# Substitutions in an antibody Fv directed at a FeoA-like domain

The binder covers a surface formed by two helices, a short stretch of strand and the adjoining loops of a ferrous iron transporter FeoA-like domain-containing protein from Desulfovibrionaceae. This surface mixes charged side chains with small hydrophobic patches and exposed backbone. All structures and binding outcomes described here are computed rather than measured.

Target sequence: MKKTLNTILAGANACVVTIDAGRCATTRLESLGVYPGTKLAVVVNAGRGPMIISIGDGRLILERGIAIKVIVH

Starting Fv, heavy and light chains: VH: EVQLVQSGAEVKKPGSSVKVSCKASGYEFTFYVMHWVRQAPGQGLEWIGEIIPQIDLTKYNQKFKDRATLTVDKSTSTAYMELSSLRSEDTAVYYCARRVIGSIDDYLGVWGQGTLVTVSS VL: DIQMTQSPSSVSASVGDRVTITCKASQSISDYRAWYQQKPGKSPKLLIYKGSNLASGVPSRFSDSGSGTDFTLTISSLQPEDFATYFCQQVHNLPLTFGGGTKVEIK

Here is the predicted structure of the unmutated complex.
Amino acid sequence: MKKTLNTILAGANACVVTIDAGRCATTRLESLGVYPGTKLAVVVNAGRGPMIISIGDGRLILERGIAIKVIVH
Amino acid sequence: EVQLVQSGAEVKKPGSSVKVSCKASGYEFTFYVMHWVRQAPGQGLEWIGEIIPQIDLTKYNQKFKDRATLTVDKSTSTAYMELSSLRSEDTAVYYCARRVIGSIDDYLGVWGQGTLVTVSS
Amino acid sequence: DIQMTQSPSSVSASVGDRVTITCKASQSISDYRAWYQQKPGKSPKLLIYKGSNLASGVPSRFSDSGSGTDFTLTISSLQPEDFATYFCQQVHNLPLTFGGGTKVEIK
């Protein structure tokens, strides 16, 4: 079942399926390392405010409105 | 209350450079791409470029690529746009702008007040 | 670059009139579009985004309709505060591009 990234609890992993956005925003996320097939871990998800995810050795802070547009499994 | 407050008007001579600042408050500066848009007197809007403050990644309108430089100072939540080799046709109001909350796409819901840059000899 | 062709360049209208402003994109942009209002000496103000979403505080007399290439801003009953210049925008591809503007002025 596909979910949005904002629903993934801290400590859990996810794999990006797609990004529900225009090409500008999608390309911007790709520049940040978020694209279909990306394996990520959720470091912080308090239910409000930004999320923190890790991709490889890096961390990325995602505003919640962005995380809702990232489809994962 | 989200605000973008820009530096004051500038009068410049051709061939010089200008650096416009945009101080952000009321939101987490590093979460949002900062856009720069200009408007020549009596004319339409022209996108100059964007910067992702989290990673200092810039994208420019090809028209400005060789003359525009976008930077940020994360410690002061301030974005900067520098335009070099100024010409009279660069006379315009320069705006910083940010997208609306709740959208990933660049619907510019927050605008600075604008900075008039006048280029004359 | 996606070109945004906006028409008309100006319209003269009276309070209470229905005003329509048309924008055409040079390729499909789906609903990745916006409309802005700008009054003299002021920054642009977002009115509508992603097709039918009204920005905060924007009255319901403003609406968007159309396709991914041809779309229209409608003001159903023009009010005194609606005399301004209006711009369409696409946000699908960089560079972000705007229509040339439509000045709505008193008849």

Numbering is sequential along each chain and follows no antibody scheme. Binder residues are labelled heavy or light. Each design carries one substitution and is compared with the working design, the highest-ranked sequence up to that point.

## Heavy p.Glu50Arg

Heavy Glu50, in CDR-H2, forms a salt bridge with target Arg28 in the starting design. Probably, p.Glu50Arg leaves the binder holding the target far less tightly. The new side chain cannot be placed reliably, but the likely cause is charge reversal, which removes an attraction and sets one arginine near another. The starting sequence remains the working design.

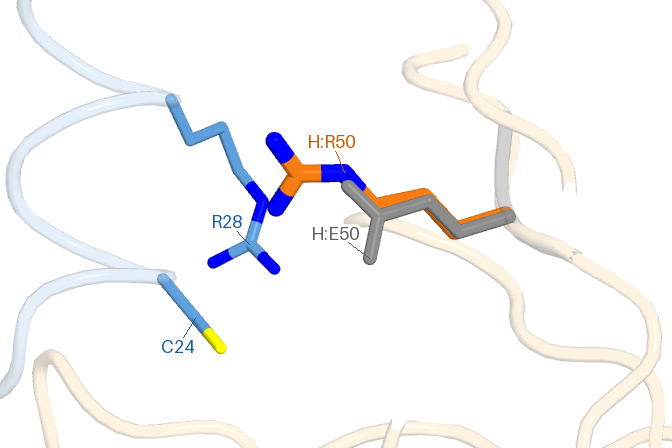
Heavy p.Glu50Arg is overlaid on the earlier design's pose, with the old side chain in gray, the new one in orange and target Cys24 and Arg28 in blue. In every panel, a dashed line is a polar contact in that particular model; the text counts only contacts that most of the models share.

## Heavy p.Asp105Ile

Heavy Asp105, in CDR-H3, rests against target Ala21 and hydrogen-bonds to the backbone of target Gly22. For this binder, p.Asp105Ile is predicted to hinder binding severely. No dependable structure emerges. An isoleucine side chain cannot form hydrogen bonds, so the target loop presumably loses a polar partner. Aspartate stays.

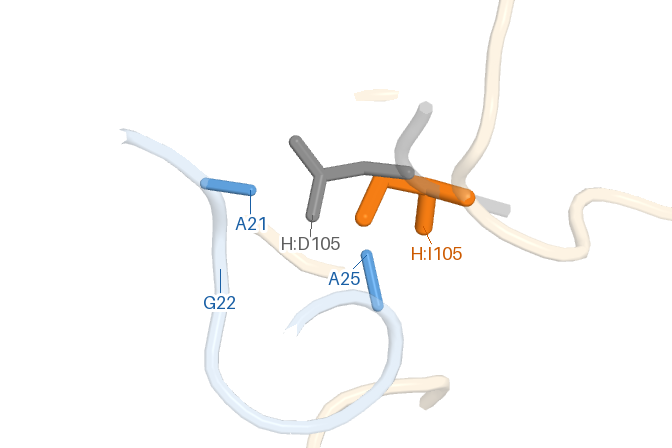
Heavy p.Asp105Ile is shown with target Ala21, Gly22 and Ala25.

## Light p.Asn93Gln

Light Asn93, in CDR-L3, lies against target Arg23. With p.Asn93Gln, predicted affinity goes down, and the substitution is set aside. The resulting contacts are uncertain. Glutamine keeps the amide but adds a methylene group, which suggests that a shorter side chain fits better here.

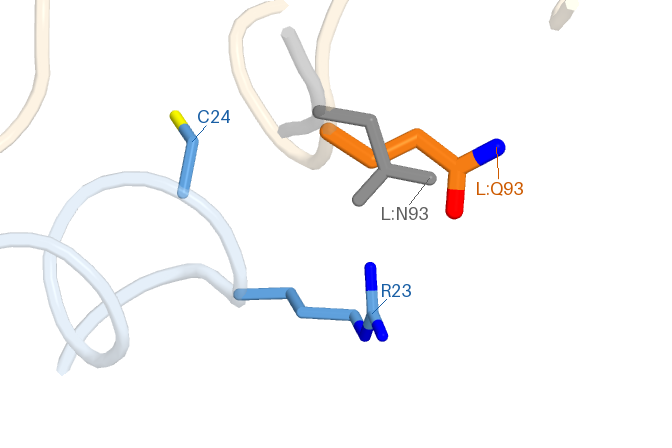
Light p.Asn93Gln is shown with target Arg23 and Cys24.

## Heavy p.Asp106Ala

Heavy Asp106, in CDR-H3, also forms a salt bridge with target Arg28. When p.Asp106Ala is applied, contact with the target is expected to weaken. Although the bound arrangement is unresolved, the simplest explanation is the loss of a carboxylate that helps balance the arginine's charge. The working design is unchanged.

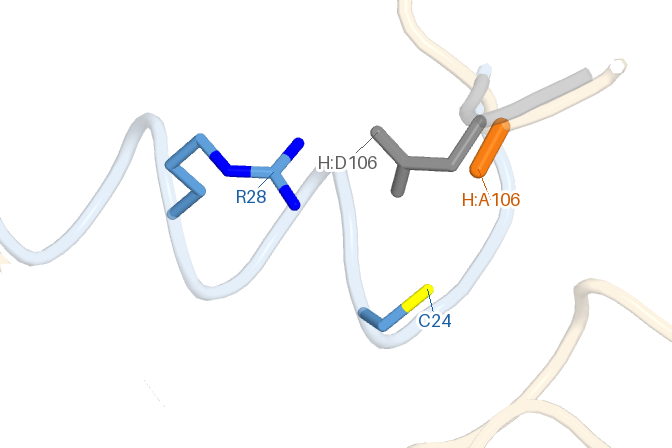
Heavy p.Asp106Ala is shown with target Cys24 and Arg28.

## Heavy p.Ile52Asp

Heavy Ile52, in CDR-H2, presses against target Arg28. The models suggest that p.Ile52Asp leaves the binder less tightly bound, so isoleucine stays. They give no trustworthy position for the aspartate. An acid might seem a natural partner for arginine, but it removes nonpolar surface and may crowd the negative charges already supplied by heavy Glu50 and Asp106.

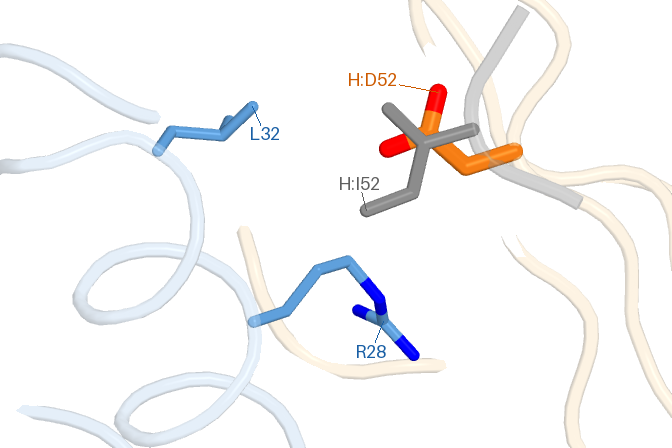
Heavy p.Ile52Asp is shown with target Arg28 and Leu32.

## Light p.His92Tyr

Light His92, in CDR-L3, touches target Arg23 and makes backbone-to-backbone hydrogen bonds with target Arg23 and Cys24. For this binder, p.His92Tyr is predicted to help binding, and it enters the working design.

Tyrosine keeps those interactions and also covers target Gly22. Elsewhere, heavy Gln54 loses its hydrogen bond to the backbone of target Ile61, and heavy Arg99 loses contact with target Ile66. Glycine leaves the target backbone accessible, and laying a larger ring against it plausibly outweighs these losses.

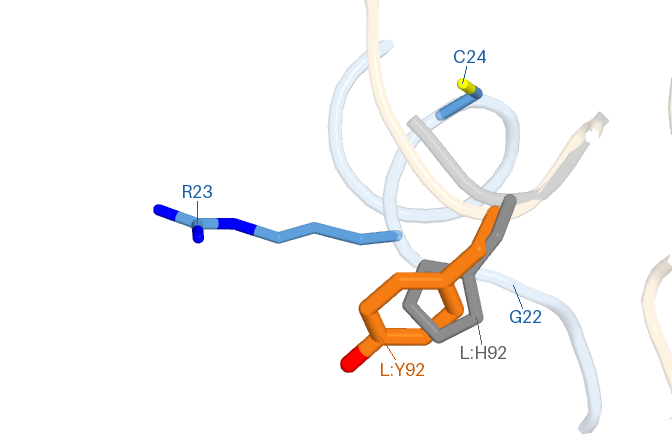
Light p.His92Tyr is shown with target Gly22, Arg23 and Cys24.

## Heavy p.Arg99Gly

Heavy Arg99, in CDR-H3, forms a salt bridge with target Glu63. With p.Arg99Gly, predicted affinity falls steeply, and arginine is retained. The complex cannot be modelled with confidence. Removing the side chain eliminates the charge pair, and glycine may also loosen the loop.

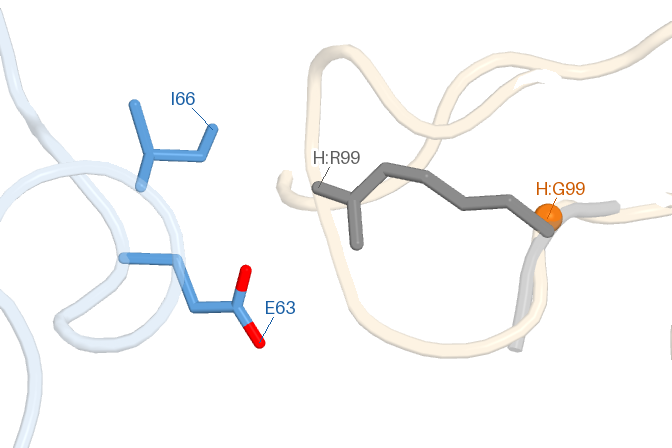
Heavy p.Arg99Gly is overlaid on the earlier design's pose, with target Glu63 and Ile66.

## Heavy p.Ile104Pro

Heavy Ile104, in CDR-H3, sits among target Ala21, Ala25, Leu29, Ile66 and Lys69. When p.Ile104Pro is applied, the hold on the target is expected to strengthen, and the substitution is carried forward.

Proline still touches target Ala25, Ile66 and Lys69, and its backbone hydrogen-bonds to target Arg28. Heavy Gly102 gains a backbone hydrogen bond to target Glu63, while heavy Arg99 regains contact with target Ile66. Proline's ring restricts backbone rotation, so it may settle the loop into a shape whose hydrogen bonds more than repay the reduced packing.

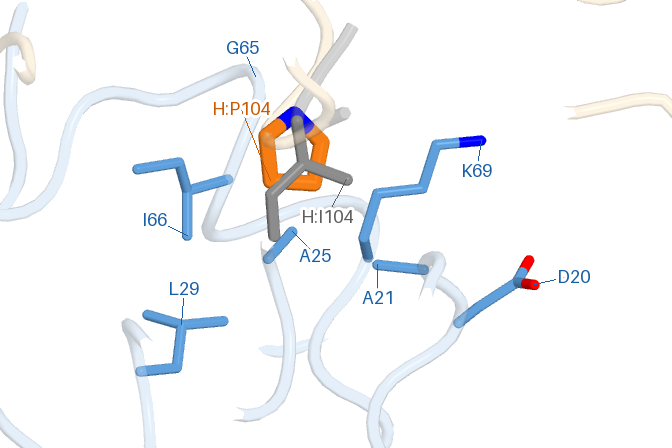
Heavy p.Ile104Pro is shown with target Asp20, Ala21, Ala25, Leu29, Gly65, Ile66 and Lys69.

## Light p.Asn93Asp

Light Asn93 offers only a neutral side chain to the adjacent target Arg23. By prediction, p.Asn93Asp leaves the binder gripping the target more tightly, and it joins the working design. Aspartate preserves the contact and adds a salt bridge to the same arginine. Unlike glutamine, it matches asparagine in length, so it probably supplies complementary charge without disturbing the fit.

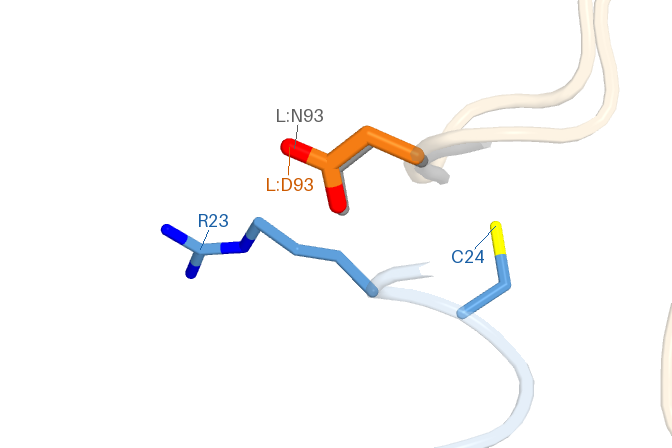
Light p.Asn93Asp is shown with target Arg23 and Cys24.

## Light p.Leu94Ser

Light Leu94, in CDR-L3, leans on target Cys24. For this binder, p.Leu94Ser is computed to help binding, and it is kept. Serine only grazes the cysteine, so the contacts do not explain the gain. A small polar residue may simply be easier to accommodate in this loop.

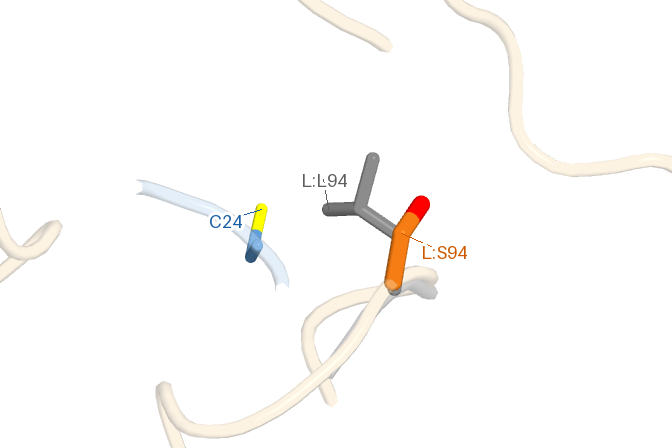
Light p.Leu94Ser is shown with target Cys24.

## Heavy p.Val33Asp

Heavy Val33, in CDR-H1, lies alongside target Arg28. With p.Val33Asp, predicted affinity drops, and valine stays.

Aspartate maintains the contact and forms a salt bridge with target Arg28, but that arginine now lies close to the positive charge of heavy Arg99. This repulsion, together with the cost of stripping water from another carboxylate, may exceed the value of the bridge. As at heavy position 52, a nonpolar neighbour appears to suit target Arg28 better than an extra acid.

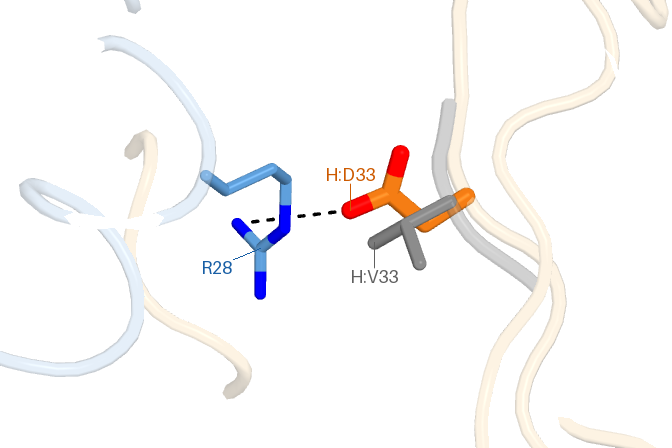
Heavy p.Val33Asp is shown with target Arg28.

## Heavy p.Ile101Glu

Heavy Ile101, in CDR-H3, makes only marginal contact with target Glu63. When p.Ile101Glu is applied, binding is expected to persist essentially unchanged. Glutamate is equally peripheral, which may explain why the like charges carry no evident penalty. The working design keeps isoleucine.

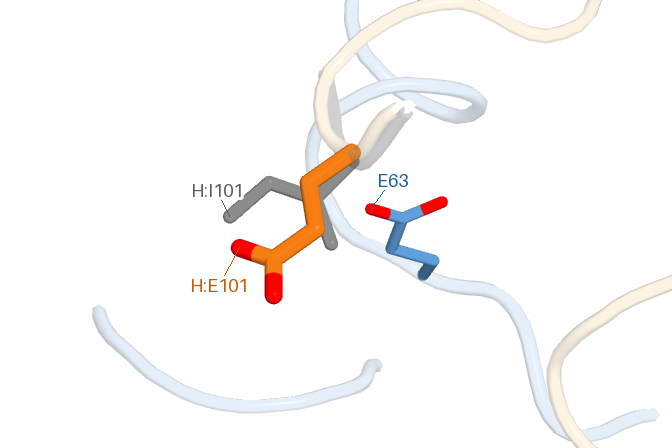
Heavy p.Ile101Glu is shown with target Glu63.

## Heavy p.Phe31Ile

Heavy Phe31, in CDR-H1, covers target Pro50 and Ile61. As modelled, p.Phe31Ile leaves the binder attached about as tightly as before, and it is not adopted.

Isoleucine touches both residues and reaches target Glu63 as well. Relative to the working design, heavy Tyr32 gains a hydrogen bond to target Glu63, heavy Ile52 meets target Leu32, and heavy Gln54 meets target Ile61. These additions bring no clear advantage, and either hydrophobic side chain seems adequate for the patch.

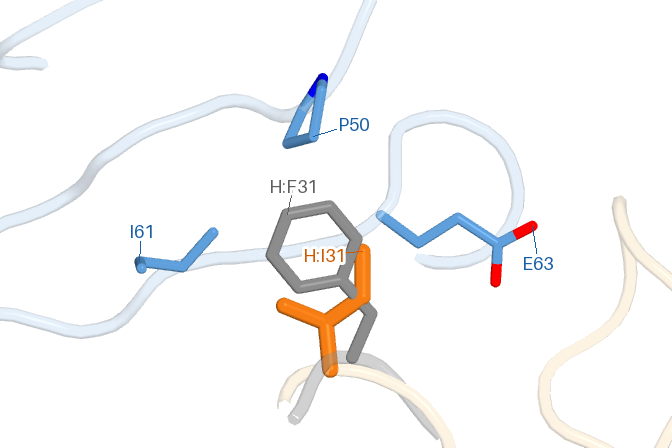
Heavy p.Phe31Ile is shown with target Pro50, Ile61 and Glu63.

## Light p.Tyr92Phe

Light Tyr92 rests on target Gly22 and Arg23, with its backbone hydrogen-bonded to that of target Arg23 and Cys24. For this binder, p.Tyr92Phe is predicted to be roughly binding-neutral. Phenylalanine reproduces all these contacts, implying that the advantage over histidine comes from the six-membered ring and owes little to the hydroxyl. Tyrosine stays.

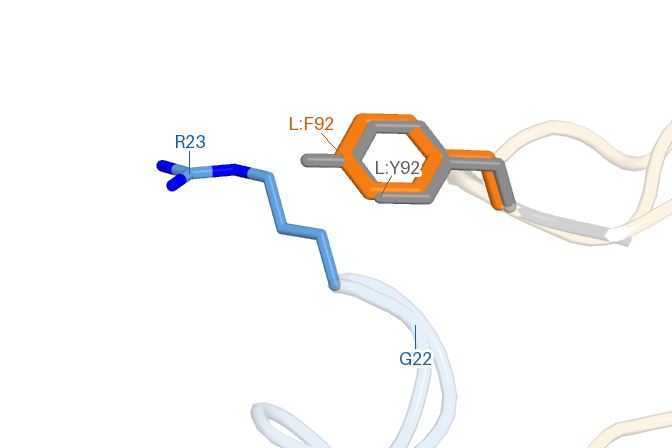
Light p.Tyr92Phe is shown with target Gly22 and Arg23.

## Heavy p.Arg99Tyr

Heavy Arg99 now both pairs with target Glu63 and touches target Ile66. With p.Arg99Tyr, computed affinity is sharply down, so arginine remains.

Tyrosine scarcely engages either residue, and heavy Gly102 loses its backbone hydrogen bond to target Glu63, although heavy Gln54 gains contact with target Ile61. Since neither glycine nor a bulky aromatic can stand in, this position probably depends on arginine's positive charge and reach.

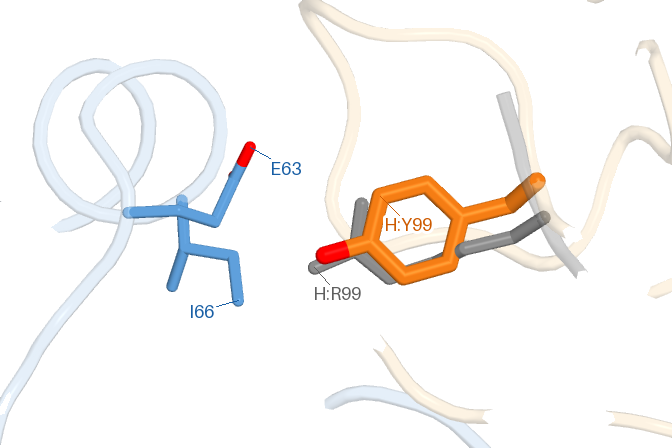
Heavy p.Arg99Tyr is shown with target Glu63 and Ile66.

## Heavy p.Tyr32Phe

Heavy Tyr32, in CDR-H1, sits against target Glu63, without the hydrogen bond seen in the starting model. When p.Tyr32Phe is applied, binding is expected to stay about the same. Phenylalanine makes the same contact, suggesting that the ring is sufficient here. The substitution is not carried forward.

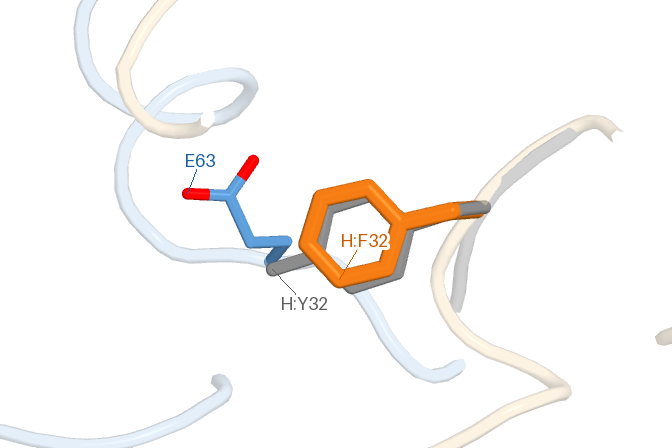
Heavy p.Tyr32Phe is shown with target Glu63.

## Heavy p.Pro104Ser

In the current model, heavy Pro104 touches target Lys69 and hydrogen-bonds through its backbone to target Arg28. The prediction is that p.Pro104Ser leaves the binder less tightly bound, and proline is retained.

Serine contacts target Ile66 and Lys69 but lacks the backbone hydrogen bond. Heavy Asp105 also loses its packing against target Ala21, while heavy Ile52 gains contact with target Leu32. Proline thus outranks both a larger and a smaller residue, consistent with a role in shaping the loop.

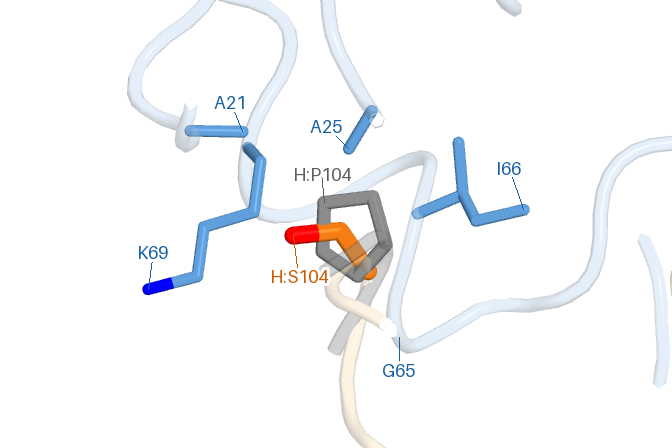
Heavy p.Pro104Ser is shown with target Ala21, Ala25, Gly65, Ile66 and Lys69.

## Heavy p.Ile104Pro with light p.His92Tyr/p.Asn93Asp/p.Leu94Ser

The best design overall combines these four substitutions. It ranks far above the starting design in predicted binding, and its interface is modelled with confidence.

Final sequence: VH: EVQLVQSGAEVKKPGSSVKVSCKASGYEFTFYVMHWVRQAPGQGLEWIGEIIPQIDLTKYNQKFKDRATLTVDKSTSTAYMELSSLRSEDTAVYYCARRVIGSPDDYLGVWGQGTLVTVSS VL: DIQMTQSPSSVSASVGDRVTITCKASQSISDYRAWYQQKPGKSPKLLIYKGSNLASGVPSRFSDSGSGTDFTLTISSLQPEDFATYFCQQVYDSPLTFGGGTKVEIK

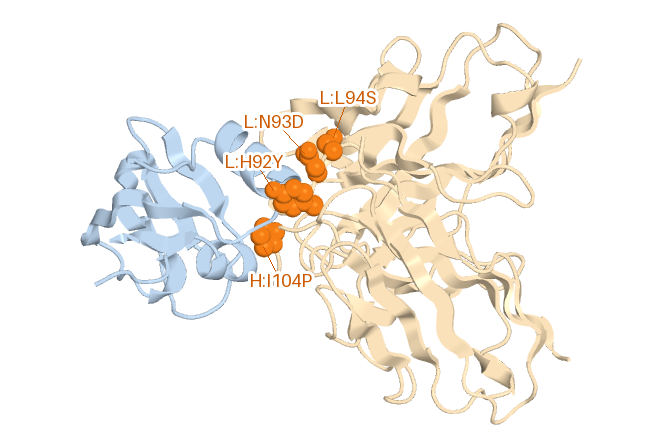
The whole final complex is shown with the target in pale blue, the binder in pale orange and the side chains that differ from the start as orange spheres.

The predictions favor a binder that meets the target's charges at specific positions. Heavy Glu50 and Asp106 pair with target Arg28, heavy Arg99 with target Glu63, and the short acid light Asp93 with target Arg23. Heavy Asp105 provides a polar partner for the backbone of target Gly22.

Around these, the models prefer nonpolar side chains at heavy positions 33 and 52, proline at heavy 104, and tyrosine or phenylalanine at light 92. They also prefer serine to leucine at light 94, for reasons that remain unclear. There is more latitude at heavy 31 (phenylalanine or isoleucine), heavy 32 (tyrosine or phenylalanine) and heavy 101 (isoleucine or glutamate).

The predictions argue against removing or reversing the established charge pairs, placing isoleucine at heavy 105, lengthening light 93 to glutamine, or giving up the proline at heavy 104. They also disfavor trading the nonpolar neighbours of target Arg28 for further acids, even where a new salt bridge can form.